Reading the interface between a minibinder and a thioesterase-like protein

The target is a thioesterase-like protein from Alphaproteobacteria: MFTEAPLDCGRATVLPEWVDYNGHMNVGYYVLAIDQALDRSFDRFDCGKSYVERTNRSFFVLETHVRYLREVTVGAPLAFSFQLIGHDAKRLHYFIEMRHAEEGFLSATSEQIALHVDLGTRRTEVMPDHLQALFADMAAAHAALPAPEGLGRVMGLGRKS

The starting binder has 84 residues: GYTLVATADYDEDTDTVELEAEITDADTGDVLESDTEIIDAADFTLVNLALFAGRVQRKLLDENPNLGLPEVTLRPHGPFRNSS

In silico complex, binder last:
């Protein structure tokens, strides 16, 4: 089961197309790199692409808060980690860290809330029992980790549903 | 510092999404830059919302090259309804 704490979400390398003419990585490409790491992780949880194809259900990101802490340059090796913060029958709350894989510094973080959705009805839906059990085990294992720095910062003013 | 909030608002009548980004001074609350864009819903992704936000940030940085990195909130209010 996925009880490593935090979970390793693999590696990437900063691509030339991710930086502007000044060598700065655009905020959108940080989101792209993290999203690719999430896709790899969700595939491992059996709630990624094959799950969508099999069940017509998916996880929809409701809100993302991204912190950019230290810039990375073209060719930088990146490492990603995932910590499950909370869950219920329909939702996941998790935190992703992106580090420079060789120098070790934290470059960016992403805190997300995701909802389990039936793509046919376009409504939120309770996860199947095996995913609820998987995330319960993961949450129990990850509870021993310290709260990530920056967790729970209020990003929007007066959020409304 | 500064904060960037980007949202996507789906219009079911036209099957389009209005992207909106607003950058504010974190200390004063002053609006430093903002923009909107309407796209077909079929073209919407979280990454495209983030890239739109990045273009708005770029406009601000062209005038203010020494600004630091932002805090960014993305709210991709897609076409899915909550059941609660």
């Amino acid at each position: 089961m996925f009880t490593e704490a935090p979970l390793d979400c693999g590696r990437a390398t900063v691509l030339p197309e991710w930086v502007d003419y000044n060598g700065h990585m655009n905020v959108g490409y940080y989101v792209l790199a993290i999203d690719q790491a999430l896709d790899r992780s969700f595939d491992r949880f059996d709630c990624g692409k094959s799950y969508v194809e099999r069940t017509n259900r998916s996880f929809f990101v409701l809100e993302t808060h991204v912190r950019y802490l230290r810039e990375v340059t073209v060719g930088a090796p990146l490492a990603f980690s995932f910590q499950l913060i909370g869950h219920d029958a329909k939702r996941l709350h998790y935190f992703i860290e992106m580090r420079h894989a060789e120098e070790g510094f934290l470059s960016a973080t992403s805190e997300q809330i995701a909802l389990h959705v039936d793509l046919g009805t376009r409504r939120t839906e309770v996860m199947p029992d095996h995913l609820q059990a998987l995330f319960a085990d993961m949450a129990a294992a990850h509870a021993a980790l310290p709260a990530p720095e920056g967790l729970g910062r209020v990003m929007g003013l007066g959020r409304k549903s | 510092g500064y904060t960037l909030v980007a949202t996507a608002d789906y219009d079911e009548d036209t099957d389009t999404v209005e992207l909106e980004a607003e950058i504010t001074d974190a200390d004063t609350g002053d609006v430093l830059e903002s923009d909107t864009e309407i796209i077909d819903a079929a073209d919407f992704t979280l990454v495209n919302l983030a890239l739109f936000a990045g273009r708005v940030q770029r406009k601000l940085l062209d005038e203010n090259p020494n600004l630091g990195l932002p805090e960014v909130t993305l709210r991709p209010h897609g076409p899915f309804r909550n059941s609660s």

The binder's helix lies against a target helix bearing Val27, Gly28, Tyr29, Val31 and Leu32. A binder strand pairs with the target strand at Thr64 and Val66, and the binder's tail reaches the target's Phe60 and Arg122. All structures and binding effects here are computed with a model, not measured.

We begin with R58Q+N66D. In the binder's helix, Arg58 forms a salt bridge with target Asp20, while the loop residue Asn66 has no steady contact. Predicted binding is stronger, and this mutant becomes the baseline. Gln58 hydrogen bonds to both Asp20 and Asn26 of the target, and Asp66 stays free. An amide can donate and accept hydrogen bonds, which may suit this polar patch, though either change could be responsible.

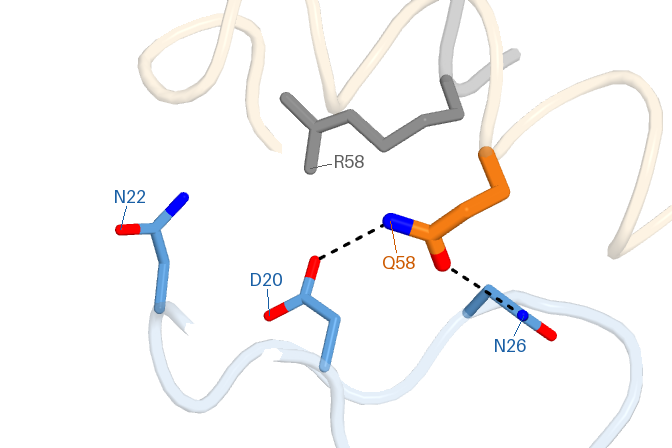
R58Q near target Asp20, Asn22 and Asn26, with the old side chain gray, the new one orange and target residues blue. Dashes in these pictures mark polar contacts in a single prediction; the discussion ignores those that don't recur across predictions.

In L51W+L69M, the binder's helical Leu51 starts out against target Gly28 and Tyr29, and its loop residue Leu69 against target Tyr68 and Glu71. The mutant underperforms in silico and is dropped. Trp51 keeps only Tyr29, while Met69 trades Glu71 for the target's Tyr30. The indole may be too bulky to settle over Gly28.

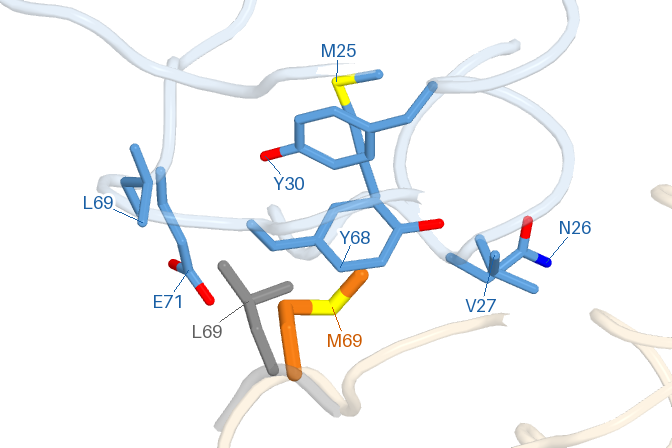
L69M with target Val27, Tyr30, Tyr68 and Glu71.

L46I+L69V replaces the same loop leucine along with helical Leu46, which rests on target Val61. Predicted affinity falls sharply. Ile46 still touches Val61, but the shorter Val69 retains only target Tyr68. Lost reach could contribute, as could placing a beta-branched residue in a helix.

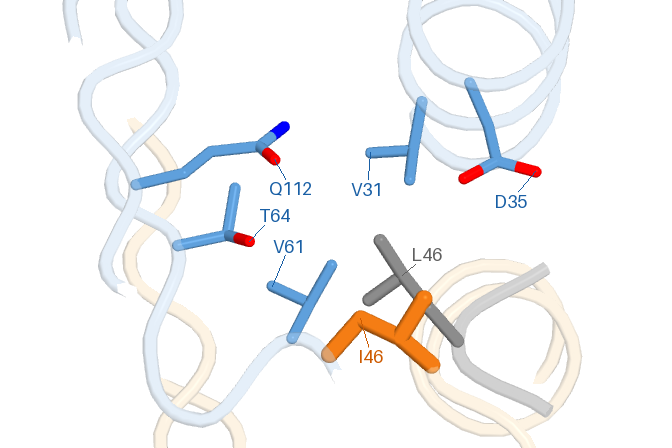
L46I with target Val31, Asp35, Val61 and Thr64.

L51M+S83G alters the leucine over target Gly28 and Tyr29, plus a tail serine that grazes target Arg123. Predicted binding is essentially unchanged, so the baseline stays. Met51 keeps both contacts and adds target Leu32, and the Gly83 backbone hydrogen bonds to target Thr124. Flexible, nonpolar methionine seems a reasonable substitute for leucine.

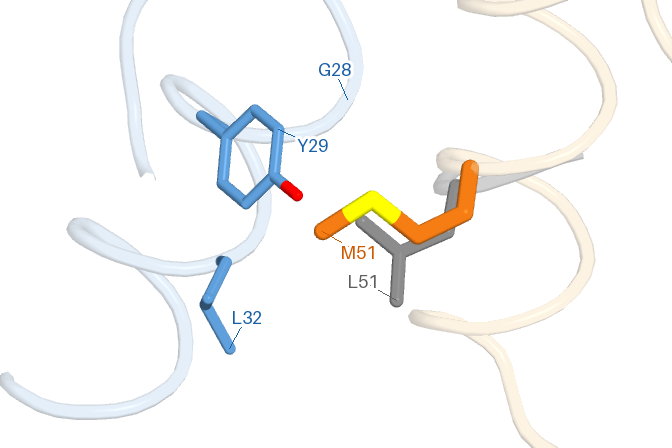
L51M with target Gly28, Tyr29 and Leu32.

L51E+F80M pairs another change at Leu51 with one at Phe80, a tail residue nestled among the target's Phe60, Val117, Leu119 and Arg122. The combination is predicted to be harmful. Glu51 only brushes Gly28, and Met80 loses Leu119 and Arg122. Both changes give up packing, so either could explain the result.

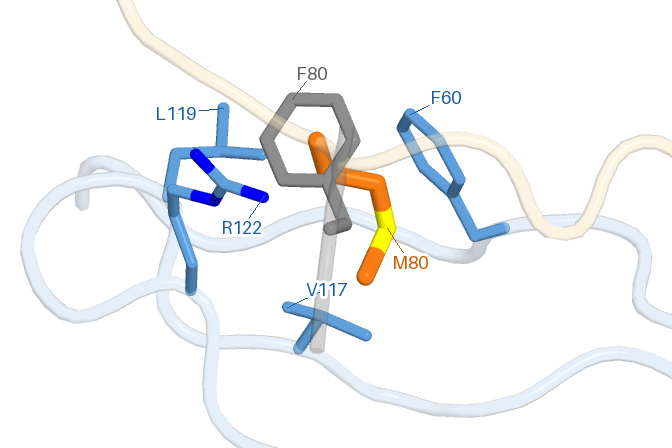
F80M with target Phe60, Val117, Leu119 and Arg122, the old binder overlaid on the new pose.

Now consider Y10F+A50V. Tyr10, in the binder's first strand, hydrogen bonds to target Arg122, and helical Ala50 sits on target Val31. Predicted binding is much weaker. Without its hydroxyl, Phe10 makes no steady contact. Val50 adds a contact with target Gly28 as binder Leu51 loses it, suggesting crowding between the helices. The two effects cannot be separated.

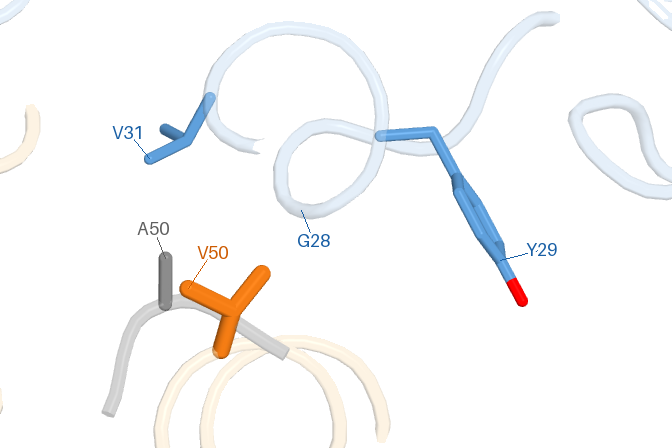
A50V with target Gly28, Tyr29 and Val31.

In E71P+R81A, the binder's strand residue Glu71 initially hydrogen bonds to target His65, and its Arg81 pairs backbone to backbone with target Arg122. Together the changes are predicted to be harmless but bring no gain, and neither is kept. Pro71 only skims target His65 and Val66. Ala81 preserves the backbone bond, which needs no particular side chain.

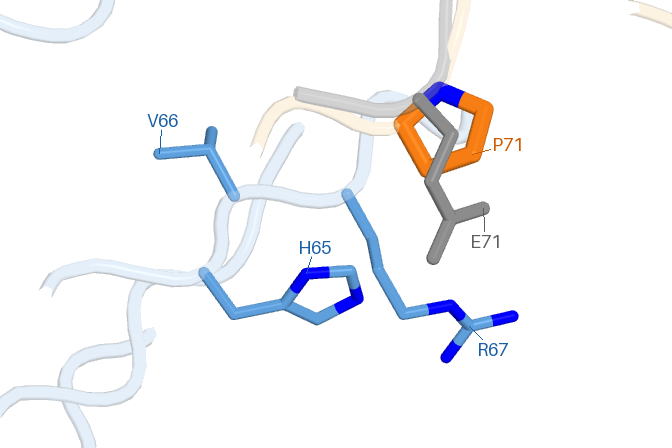
E71P with target His65, Val66 and Arg67.

G54K changes a helical glycine in light contact with target Asn26, Val27 and Gly28. Predicted binding is greatly reduced. The model finds no reliable placement for the binder, so new contacts cannot be read. Probably the helices approach too closely here to admit lysine.

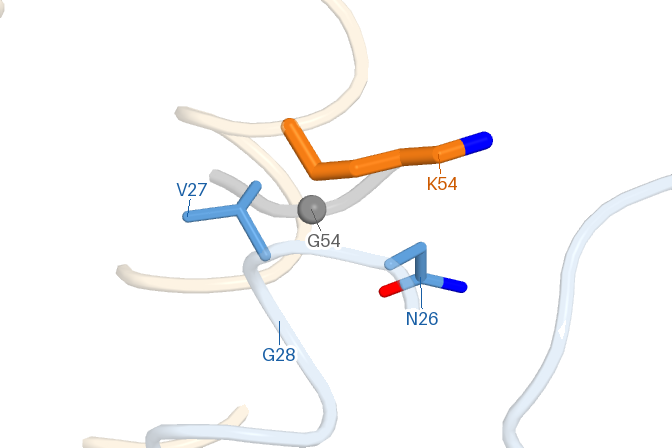
G54K with target Asn26, Val27 and Gly28.

Q57I+V72A involves two binder residues touching target Val27. Helical Gln57 also contacts Asn26 and hydrogen bonds to the Val27 backbone, while Val72, in the pairing strand, also leans on target Tyr68. Predicted affinity falls. Ile57 cannot make that hydrogen bond, and Ala72 keeps only its backbone bond to target Val66. Either loss may loosen the hold around Val27.

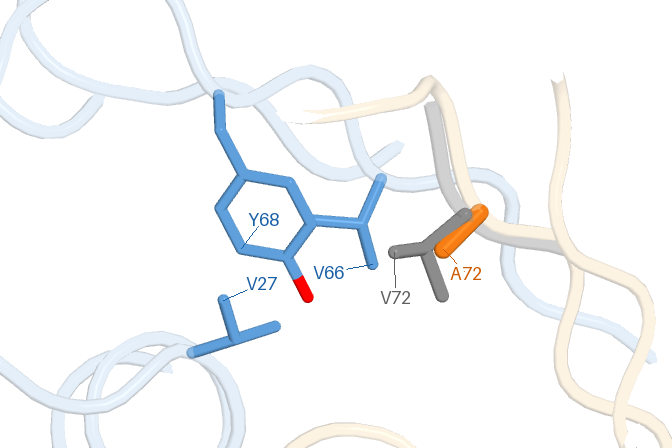
V72A with target Val27, Val66 and Tyr68.

P70F replaces a loop proline resting on target Val27. Predicted binding hardly moves, and the proline is retained. Phe70 lies only lightly along target Val66, Arg67 and Tyr68, so its larger ring apparently finds no pocket to fill.

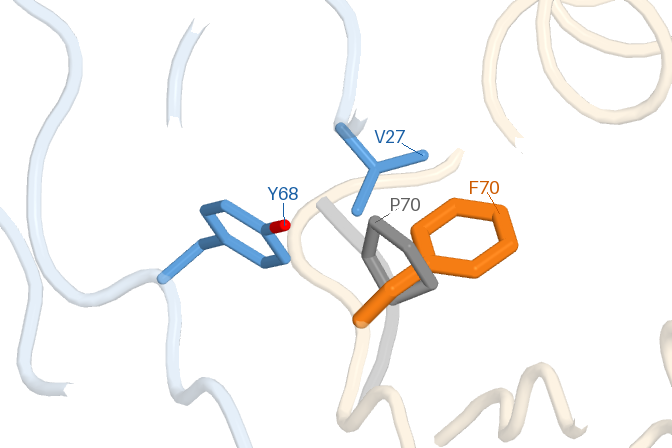
P70F with target Val27 and Tyr68.

N64D alters a binder loop residue with no steady target contact. The change is predicted to be helpful and joins the baseline. Asp64 makes no contact either, but in the binder's tail Pro79 now meets target Arg122, and Arg81 and Ser83 gain backbone hydrogen bonds to target Thr124. The effect is presumably indirect, and the contacts do not show how it arises.

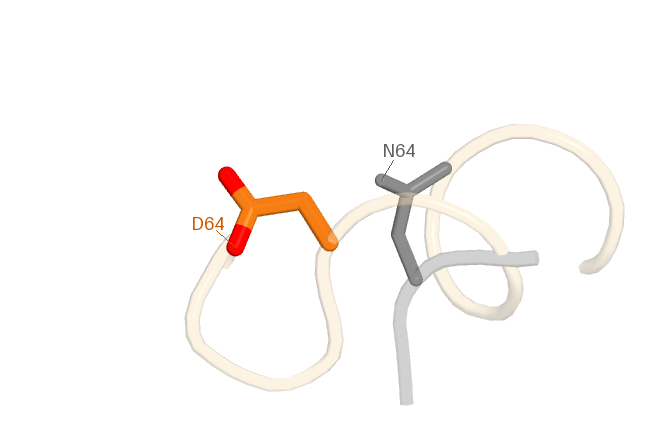
N64D, with no target residue close enough to draw.

L51I changes only the leucine covering target Gly28 and Tyr29. Predicted affinity drops steeply. Ile51 keeps Tyr29 but loses Gly28, and binder Gln58 loses its bond to target Asn26. Tryptophan and glutamate also covered Gly28 poorly, whereas methionine kept the contact. The likely requirement is an aliphatic chain without branching next to the backbone.

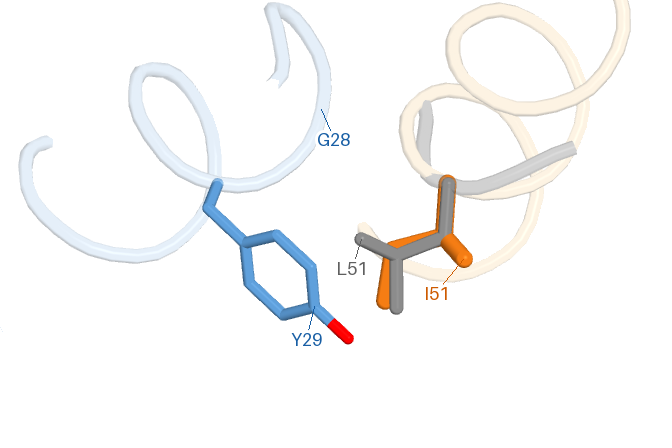
L51I with target Gly28 and Tyr29.

E71W replaces the binder's Glu71, which in this baseline only grazes target His65, Val66 and Arg153. The mutant underperforms badly in silico. Trp71 lies against target Arg67 and Val154, contacts that do not explain the loss. Since proline was tolerated in a double mutant, bulk is a likelier cause than the missing charge.

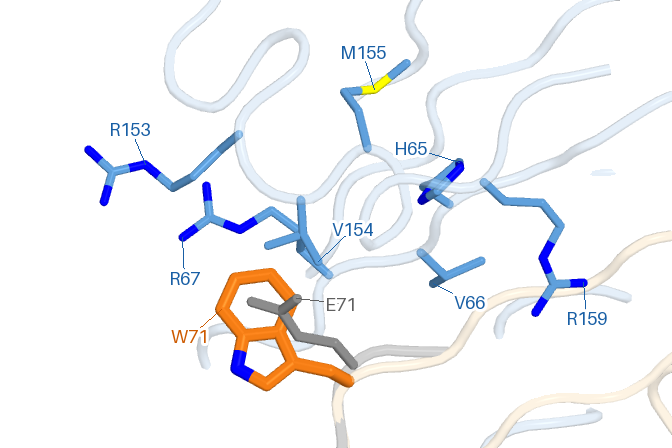
E71W with target His65, Val66, Arg67, Arg153 and Val154.

L74Y changes a strand residue that touches target Val31 and Thr64 and shares a backbone hydrogen bond with the latter. Predicted binding is about the same, and leucine stays. Tyr74 preserves these interactions, reaches target Val66 and hydrogen bonds to target Tyr68. There seems to be room for a ring, but more contacts need not mean stronger predicted binding.

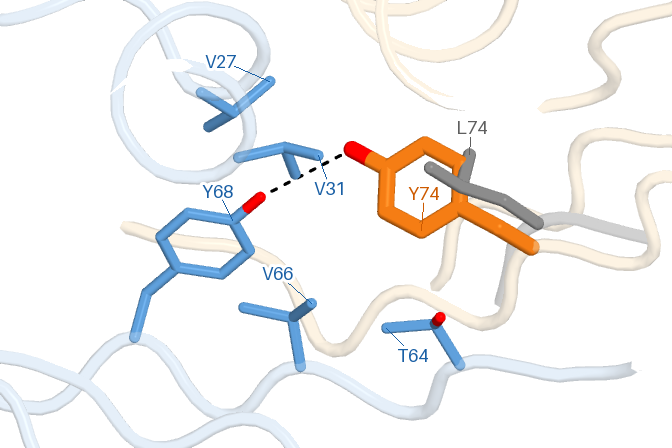
L74Y with target Val31, Thr64, Val66 and Tyr68.

A8G removes a methyl group from the binder's first strand, where Ala8 has no steady target contact. The mutant outperforms the baseline in silico and replaces it. Gly8 makes no contact either, and the interface offers no explanation.

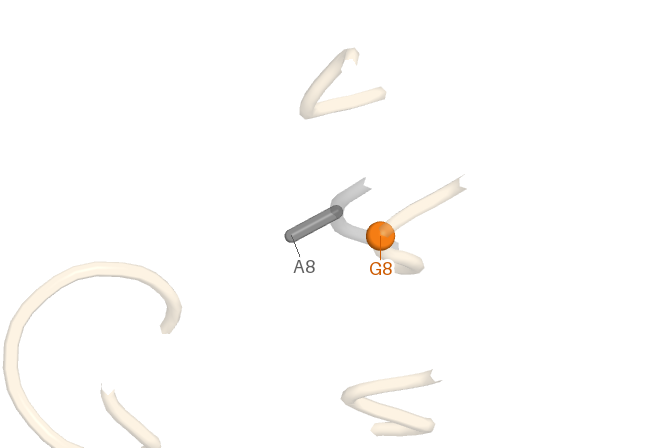
A8G, with no target residue near enough to show.

N48R+P79L changes helical Asn48, which has no steady contact, and the tail's Pro79, which rests on target Arg122. Predicted binding is improved, and both changes are kept. Arg48 remains free, while Leu79 lies on target Phe60. Binder Tyr10 now packs against Arg122, and the Gly54 backbone bonds to target Asn26, although Gln57 loses its bond to Val27. Leucine plausibly suits the aromatic surface, but its contribution is not isolated.

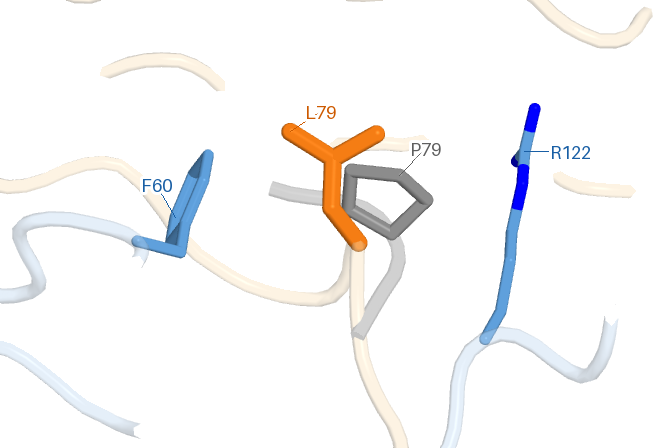
P79L with target Phe60 and Arg122.

The best design carries A8G+N48R+R58Q+N64D+N66D+P79L, and its predicted binding is far stronger than that of the start: GYTLVATGDYDEDTDTVELEAEITDADTGDVLESDTEIIDAADFTLVRLALFAGRVQQKLLDEDPDLGLPEVTLRPHGLFRNSS

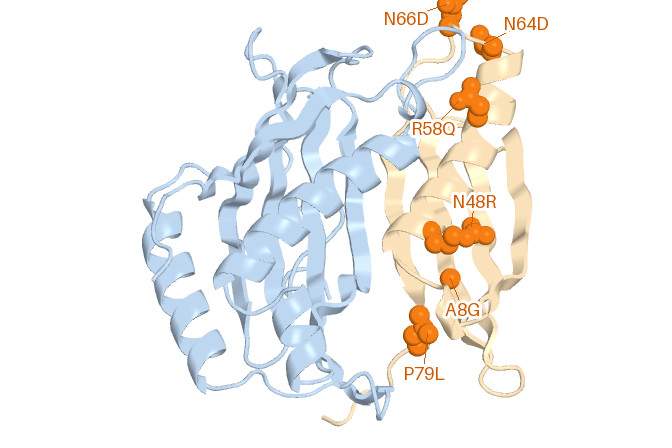
The final complex, with the target pale blue, the binder pale orange and changed side chains as orange spheres.

The predictions favor a binder helix that fits closely over the target's Gly28 and Val31, with glycine at 54, alanine at 50 and leucine, or perhaps methionine, at 51. Gln58 suits the target's polar Asp20 and Asn26. Along the pairing strand, binder Val72 and Leu74 combine backbone bonds with nonpolar packing, and tyrosine also fits at 74. In the tail, Leu79 and Phe80 cover the target's hydrophobic patch around Phe60, while binder Tyr10 and Asp15 give target Arg122 polar partners. The favored design also has aspartates at 64 and 66 and glycine at 8, none steadily touching the target.

The single changes argue most clearly against lysine at binder position 54, isoleucine at 51 and tryptophan at 71. With less certainty, the paired changes argue against trimming Leu69, Val72 or Phe80, placing beta-branched residues at 46 or 50, and removing the polar groups of Tyr10 or Gln57.